# Fitting a nanobody to an acidic helical surface

A site that mixes carboxylates with hydrophobic side chains poses a chemical problem: a binder must cover the nonpolar surface without stripping water from charges it cannot pair. The target here, a DUF3572 domain-containing protein from Hyphomicrobiaceae, presented such a site, built mostly from helices. All structures and outcomes below were computed, and they remain plausible predictions untested by experiment.

Target sequence: MSRLKPERITSDNAEAIALEALGFLADDPQRLSRFLSLTGMEPVHLRATAKTREFQDAVLEYMLGDESLLLMFCQDAGIDPMAIASAHALLNGNR

Starting nanobody (VHH): QVQLQESGGGLVQPGGSLRLSCAASGRTFSHQAMGWFRQAPGKGREFVASIYRVIGLPDYTDSVKGRFTISRDNAKNTMYLQMNNLKPEDTATYYCARPGRFAPPGSVDGVDHWGQGTQVTVSS

The predicted pose of the binder on its target:
Amino acid sequence: MSRLKPERITSDNAEAIALEALGFLADDPQRLSRFLSLTGMEPVHLRATAKTREFQDAVLEYMLGDESLLLMFCQDAGIDPMAIASAHALLNGNR
Amino acid sequence: QVQLQESGGGLVQPGGSLRLSCAASGRTFSHQAMGWFRQAPGKGREFVASIYRVIGLPDYTDSVKGRFTISRDNAKNTMYLQMNNLKPEDTATYYCARPGRFAPPGSVDGVDHWGQGTQVTVSS
């Protein structure tokens, strides 16, 4: 009932979703380290890039590529996994 | 059990400075975004500033850019708004707010918890 559904995703809340996902990664040192290692992202560049569509898309793409991680985030945050896919589509390209 | 308590308001002359604090309790800081809104007499609430917990990412409404600075101290569960070069049009009740977890931080309708408000009066 309180779970955020894919049909409610807009460009306005897609950024908020990506930054919540980043926070979920950052709250666990091993999750954050793995994200940075696998994406090649330098920690010093996070602040400069966090508001860019490219970075936000990369965070969601990373989540979507790891089903166990995705489901853990979605359960913690109260969001439908398909809503993550919708947010990614909006950030990734015009759709 | 989310509770938000503002402090630091007062009367100040134009050009002066104030620092607002928002003490939070419960699971308030589990959300990434927190923000400040204000309500001038006879007007609706408007967005002032927001900050994301991860990397301390700030955002501001245009009329306060360069004059206001939002920050947070996670160890103290406290968010701050440093207001410099205050103008009479900054006179308002300032509210600490927690946006809904996936709401845009600047949306009044997206706020799920409000503080009580603290009065800021800028008068010559």
């Amino acid at each position: 009932m309180s779970r955020l559904k894919p049909e409610r995703i807009t460009s306005d809340n897609a950024e908020a979703i990506a930054l919540e996902a980043l926070g979920f990664l950052a709250d666990d040192p091993q999750r954050l380290s793995r994200f940075l290692s696998l994406t090649g992202m330098e920690p010093v560049h996070l602040r400069a890039t966090a508001k860019t569509r490219e970075f936000q898309d990369a965070v969601l793409e990373y989540m979507l590529g790891d089903e166990s991680l995705l489901l853990m985030f979605c359960q913690d945050a109260g969001i439908d996994p398909m809503a993550i896919a919708s947010a990614h589509a909006l950030l990734n390209g015009n759709r | 059990q989310v509770q938000l308590q503002e402090s630091g308001g007062g009367l100040v002359q134009p050009g002066g400075s104030l620092r607002l604090s928002c003490a939070a309790s419960g699971r308030t800081f589990s959300h990434q975004a927190m923000g400040w809104f204000r309500q001038a007499p006879g007007k609706g609430r408007e967005f002032v500033a927001s900050i994301y917990r991860v990397i301390g990412l700030p955002d501001y409404t245009d009329s306060v850019k360069g004059r206001f600075t939002i920050s947070r101290d996670n160890a103290k569960n406290t968010m701050y708004l440093q207001m410099n070069n205050l103008k009479p049009e900054d006179t308002a009740t300032y509210y600490c707010a927690r946006p809904g977890r996936f709401a845009p931080p600047g949306s009044v309708d997206g706020v799920d918890h409000w503080g009580q408000g603290t009065q800021v009066t800028v008068s010559s």

Residues are numbered sequentially along each chain, not by an antibody scheme, and CDR1 to CDR3 are the binder's recognition loops. Mutations always refer to the binder. Each variant was made from, and compared with, the best design so far, called the reference.

## 1. H31Y+F102G

Binder H31, in CDR1, only grazed target E20, while F102, in CDR3, lay against target L4, I17, E20, A77 and I79. With H31Y+F102G, the binder was predicted to hold the target more firmly, and the variant became the reference.

The binder shifted, and its Q32 lost contact. Y31 lay along target E20, G23 and F24 and hydrogen-bonded to D76, while the G102 backbone bonded to target N13 and E20. Either new arrangement may have repaid the loss of the phenyl ring.

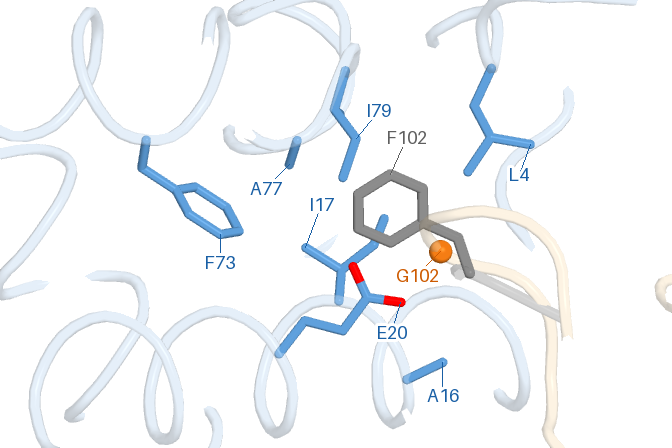
F102G is shown near target L4, I17, E20 and I79, with the old side chain gray, the new residue orange and the target's residues blue. Only one of the repeated predictions is pictured each time, with dashes for its possible hydrogen bonds; the text counts only contacts that most of the models share.

## 2. G102F+A103G

Binder G102 bonded through its backbone to target N13 and E20, and its neighbor A103 brushed target N13, A16 and E20. Predicted affinity showed a steep decline from the reference.

The binder could not be placed reliably. Phenylalanine had fitted at 102 in the starting design, so it perhaps suited the shifted arrangement poorly, or G103 loosened the loop.

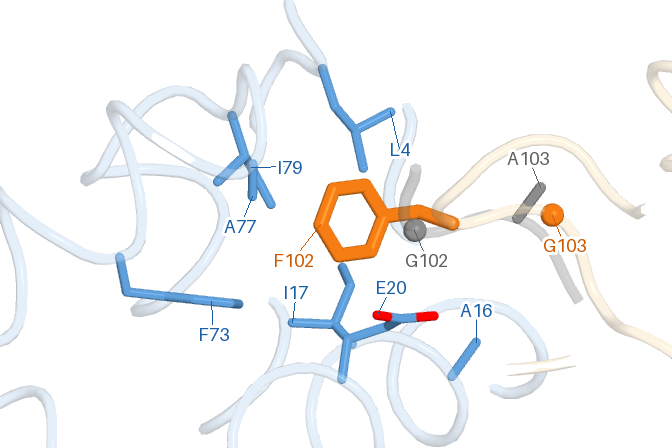
G102F+A103G is shown with target A16, I17, E20 and I79.

## 3. Y52D+D59N

In CDR2, binder Y52 rested on target L19, and D59 just reached target K51. The predicted direction of binding for Y52D+D59N was sharply downward.

No dependable complex emerged. A carboxylate beside a leucine was a plausible cost, although D59N may have contributed.

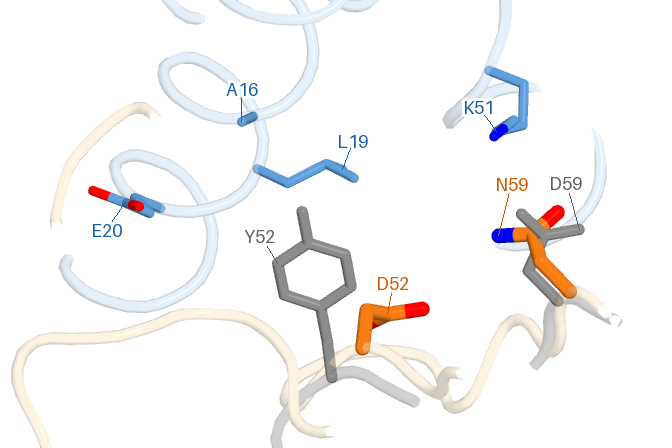
Y52D+D59N is shown with target L19, E20 and K51.

## 4. S30G+G102N

Binder S30, in CDR1, hydrogen-bonded to target D27, and G102 to target N13 and E20. Taken as a pair, these mutations appeared to disfavor modelled binding.

G30 made no lasting contact. N102 touched target I17 and kept the backbone bond to N13 but not to E20. Binder Y31 also lost its bond to target D76. These losses probably outweighed gains such as a salt bridge from binder D59 to target K51.

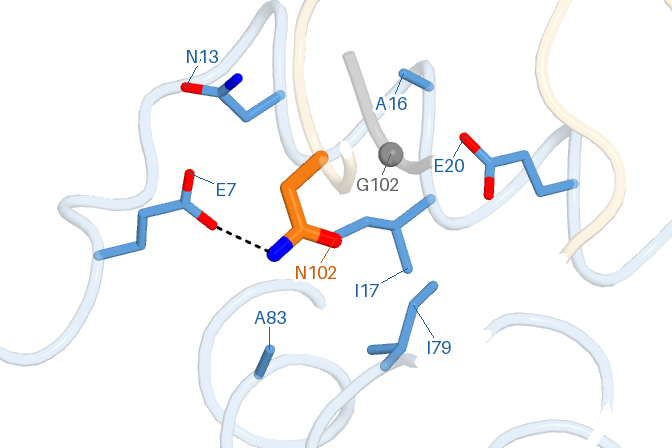
G102N is shown with target N13, I17 and E20.

## 5. V54S+R101A

Binder V54, in CDR2, touched target G23, A26 and D27, while R101, in CDR3, bonded to the backbone of target D76 and A77. Once V54S+R101A was introduced, the predicted interaction strengthened, and both mutations were carried forward.

S54 retained contact with target G23, and A101 sat against target A77 and I79, although binder Y31 lost its bond to target D76. The contacts did not readily explain the gain; smaller side chains may have fitted more easily.

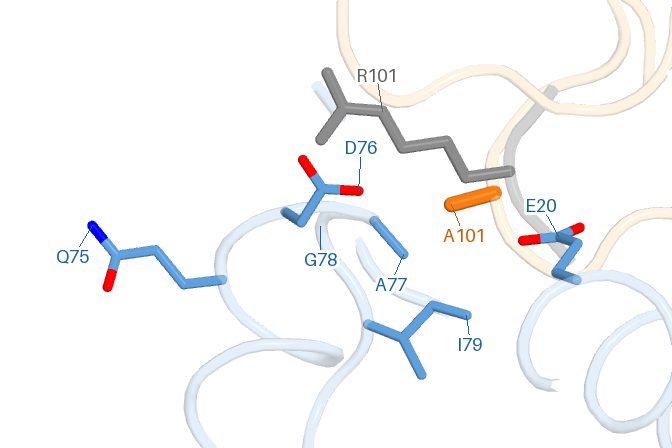
R101A is shown with target D76, A77, G78 and I79.

## 6. Y52H+G102E

Binder Y52 covered target L19, and G102 made its backbone bonds to target N13 and E20. With Y52H+G102E, the binder was expected to hold the target far less firmly.

Its position became uncertain. The new glutamate may have been repelled by target E20, and histidine offered less nonpolar surface than tyrosine.

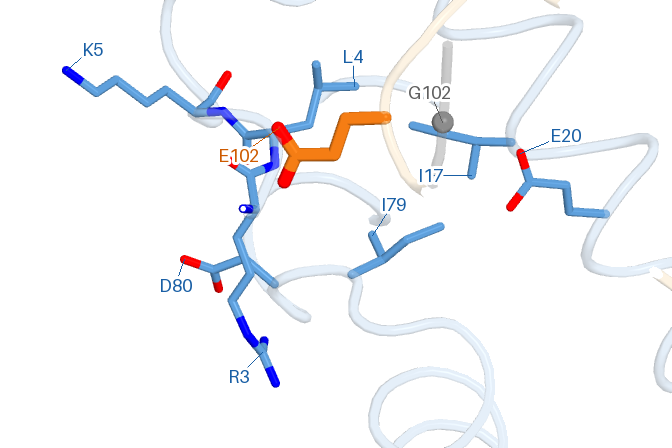
G102E, laid onto the earlier design's pose, is shown with target L4, I17, E20 and I79.

## 7. S54N+G102Y

Binder S54 touched target G23, and G102 was bonded to target N13 and E20. Computed affinity fell far below that of the reference.

Yet N54 hydrogen-bonded to target G23 and D27, and Y102 reached target I9, I17, I79 and A83 and bonded to the D80 backbone. Position 102 did lose its bond to target E20, so accommodating the ring may have displaced the loop. Added contacts need not improve a design.

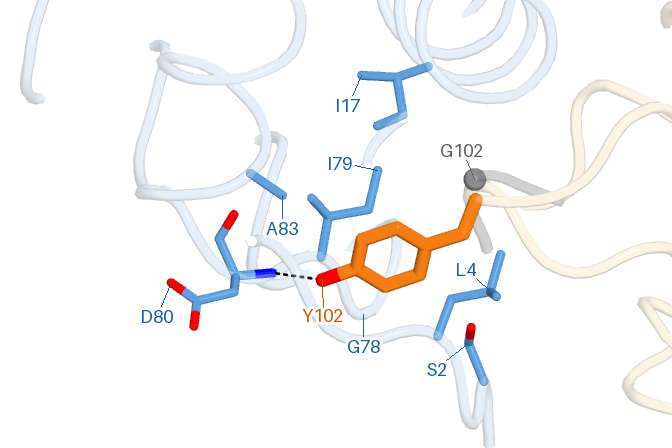
G102Y is shown with target I17, I79, D80 and A83.

## 8. S30D+G102H

In this reference, binder S30 had no stable partner, while G102 still bonded to target N13 and E20. Predicted binding moved steeply downward with S30D+G102H.

D30 found no partner either. H102 occupied the patch once covered by F102 and bonded to target E20 and A77, but no longer to N13. Binder A101 lost contact with target I79. Crowding in CDR3, or added negative charge near an acidic surface, could have been responsible.

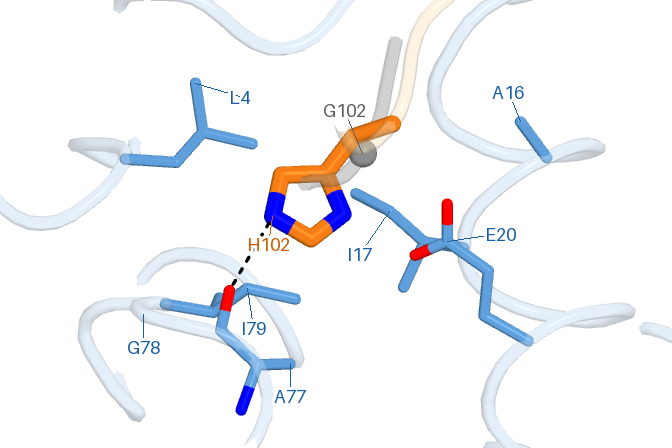
G102H is shown with target L4, I17, E20, A77 and I79.

## 9. Y52D+G102P

Binder Y52 lay on target L19, and the G102 backbone engaged target N13 and E20. Taken together, the mutations appeared to disfavor predicted binding strongly.

No binding geometry could be trusted. Proline lacks an amide hydrogen and restricts the backbone, which may have disrupted those bonds, while aspartate is a poor partner for leucine.

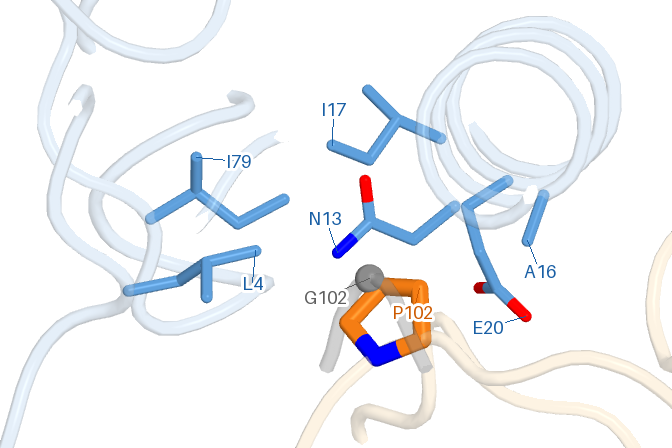
G102P is shown with target N13, A16, I17 and E20.

## 10. Y52I+G56R

Binder Y52 contacted target L19, and G56, also in CDR2, skimmed target R47. Once Y52I+G56R was introduced, the modelled interaction weakened greatly.

The binder had no well-defined placement. Possible causes were the missing aromatic ring and repulsion between the new arginine and target R47.

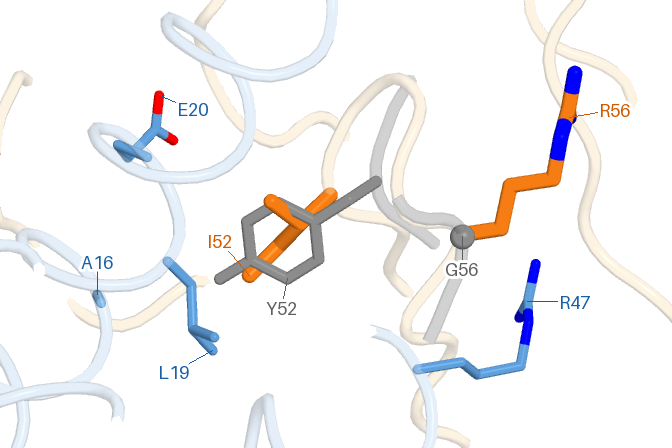
Y52I+G56R is shown with target L19, E20 and R47.

## 11. F29L+G106R

Neither binder F29, in CDR1, nor G106, in CDR3, touched the target consistently. Predicted affinity improved over the reference, and this variant replaced it.

L29 lightly touched target D76 and A77, while R106 made no persistent contact. Binder Y31 regained its bond to target D76, and binder P104 met target N13. Leucine may have let CDR1 settle, or arginine may have attracted the acidic surface from a distance.

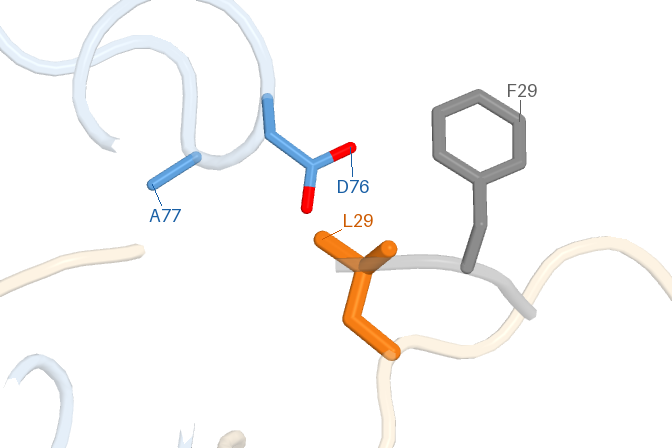
F29L is shown with target D76 and A77.

## 12. S54I+A101R

Binder S54 now hydrogen-bonded to target D27 and the G23 backbone, and A101 touched target I79. For S54I+A101R, the direction of predicted binding was downward.

I54 traded those bonds for contact with target A26, and R101 left target I79 to bond with the A77 backbone. As in variant 5, the smaller pair was preferred, perhaps because space was limited, but neither position was tested alone.

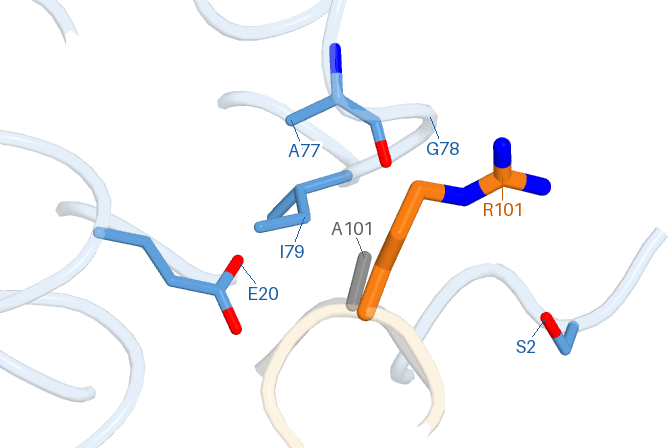
A101R is shown with target A77, G78 and I79.

## 13. Y31G+Y52I

Binder Y31 spanned target E20, G23, F24, F73 and A77 and hydrogen-bonded to D76 and the A77 backbone. Binder Y52 rested on target L19. With Y31G+Y52I, the binder was predicted to hold the target much less firmly.

G31 only skimmed the surface. I52 still touched target L19, but binder I55 and L57 no longer did. Emptying the space at 31 and loosening the cluster around target L19 were both likely costs.

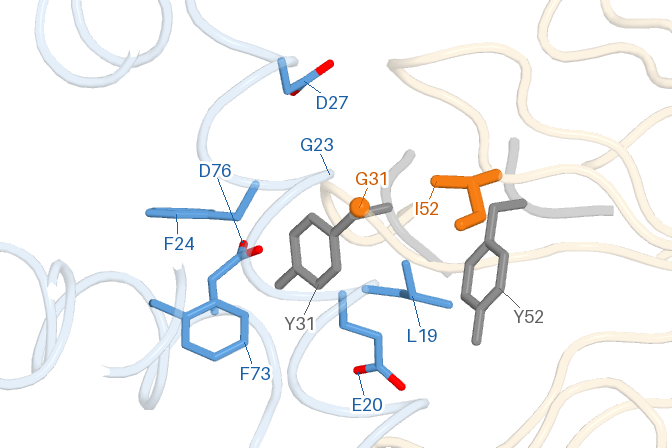
Y31G+Y52I is shown with target L19, G23, F24, F73 and D76.

## 14. Y31R+Y52L

The same binder tyrosines were replaced, Y31 lying between target F24 and D76, and Y52 on target L19. Expected affinity declined sharply from the reference.

R31 touched target G23 and F24 and formed a salt bridge with D76, but did not reach F73 or A77. L52 kept contact with target L19, while binder I55 and L57 lost it. Charge pairing and aliphatic contact apparently could not substitute for the two rings.

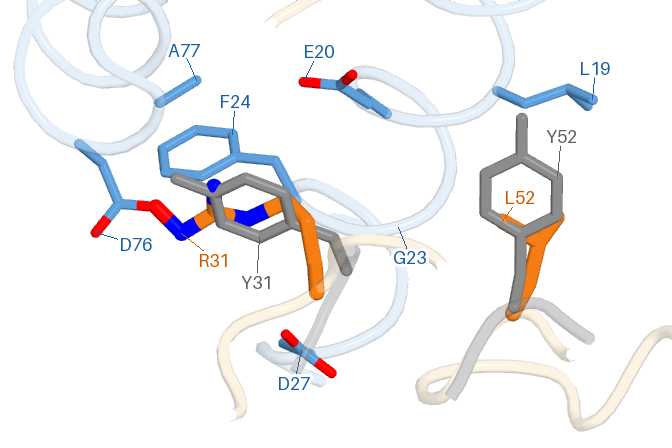
Y31R+Y52L is shown with target L19, G23, F24 and D76.

## 15. S30T+P104F

Binder S30 hydrogen-bonded to target D27 in this reference, and P104, in CDR3, lay against target D12 and N13. Taken as a pair, S30T+P104F appeared to disfavor computed binding.

T30 preserved the bond, whereas F104 touched only target D12. Losing proline's rigidity may have unsettled CDR3, though a cost from threonine could not be excluded.

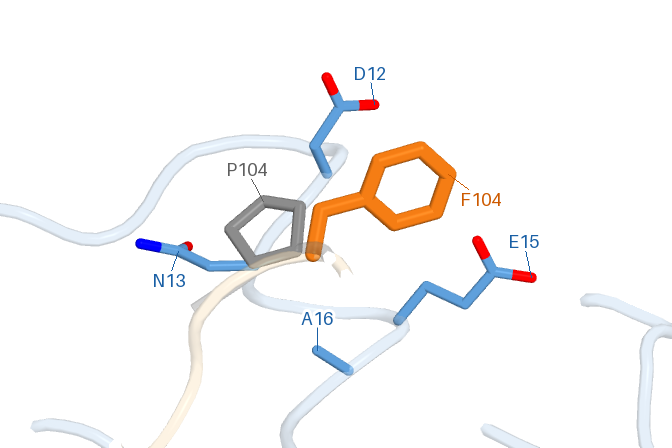
P104F is shown with target D12, N13, E15 and A16.

## 16. Q32L+P99M

Binder Q32, in CDR1, and P99, in CDR3, both lacked lasting contact with the target. Once Q32L+P99M was introduced, the predicted interaction strengthened, and the variant became the reference.

L32 lay against target E20, while M99 had no regular partner. The backbone of binder I55 gained a bond to target R47, and binder P104 lost contact with target N13. Leucine may have covered the nonpolar stem of the glutamate, or M99 may have acted through loop shape.

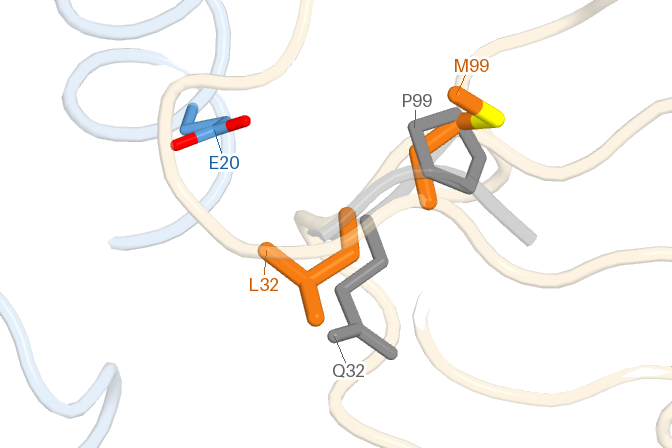
Q32L+P99M is shown with target E20.

## What this target wants from a binder

Variant 16 was the best overall and was predicted to bind far better than the starting design. It carried F29L+H31Y+Q32L+V54S+P99M+R101A+F102G+G106R.

Final sequence: QVQLQESGGGLVQPGGSLRLSCAASGRTLSYLAMGWFRQAPGKGREFVASIYRSIGLPDYTDSVKGRFTISRDNAKNTMYLQMNNLKPEDTATYYCARMGAGAPPRSVDGVDHWGQGTQVTVSS

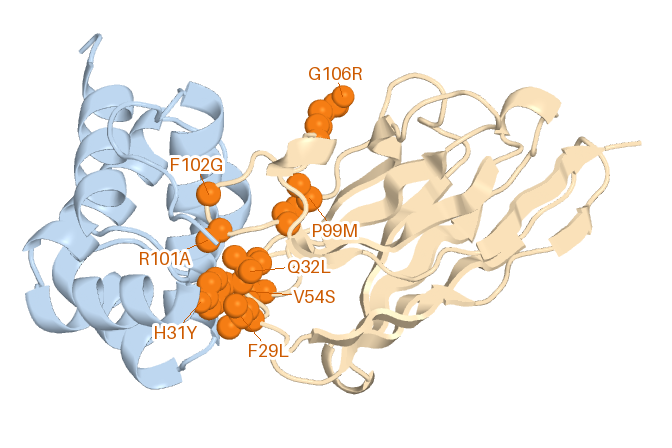
The final complex is shown with the target pale blue, the binder pale orange and the side chains that differ from the start as orange spheres.

The final interface was modelled with confidence, but every mutation came in a pair, so preferences at single positions remain inferences.

In CDR1, the predictions favored tyrosine at 31, whose ring covered target G23, F24 and F73 while the residue also hydrogen-bonded to D76. Beside it, they favored a small hydrogen-bond donor at 30, facing target D27, and leucine at 32, against target E20. Binder R27, never varied, formed a salt bridge with target D76.

In CDR2, they favored tyrosine at 52, which joined binder I55 and L57 around target L19, and a small polar serine at 54, bonded to target D27. In CDR3, they favored alanine at 101 against target A77 and I79, glycine at 102 with its backbone bonded to target N13 and E20, and proline at 104 against target D12. Binder L29, M99 and R106 were retained without a clear direct role.

The predictions argued against replacing either tyrosine, adding any of the tested side chains at 102, or enlarging 54 and 101 together. Every variant that introduced an acidic residue also fared much worse. Overall, they favored a binder that covered the nonpolar patches with tyrosines and aliphatic side chains and met the carboxylates largely with hydroxyl groups and its own backbone.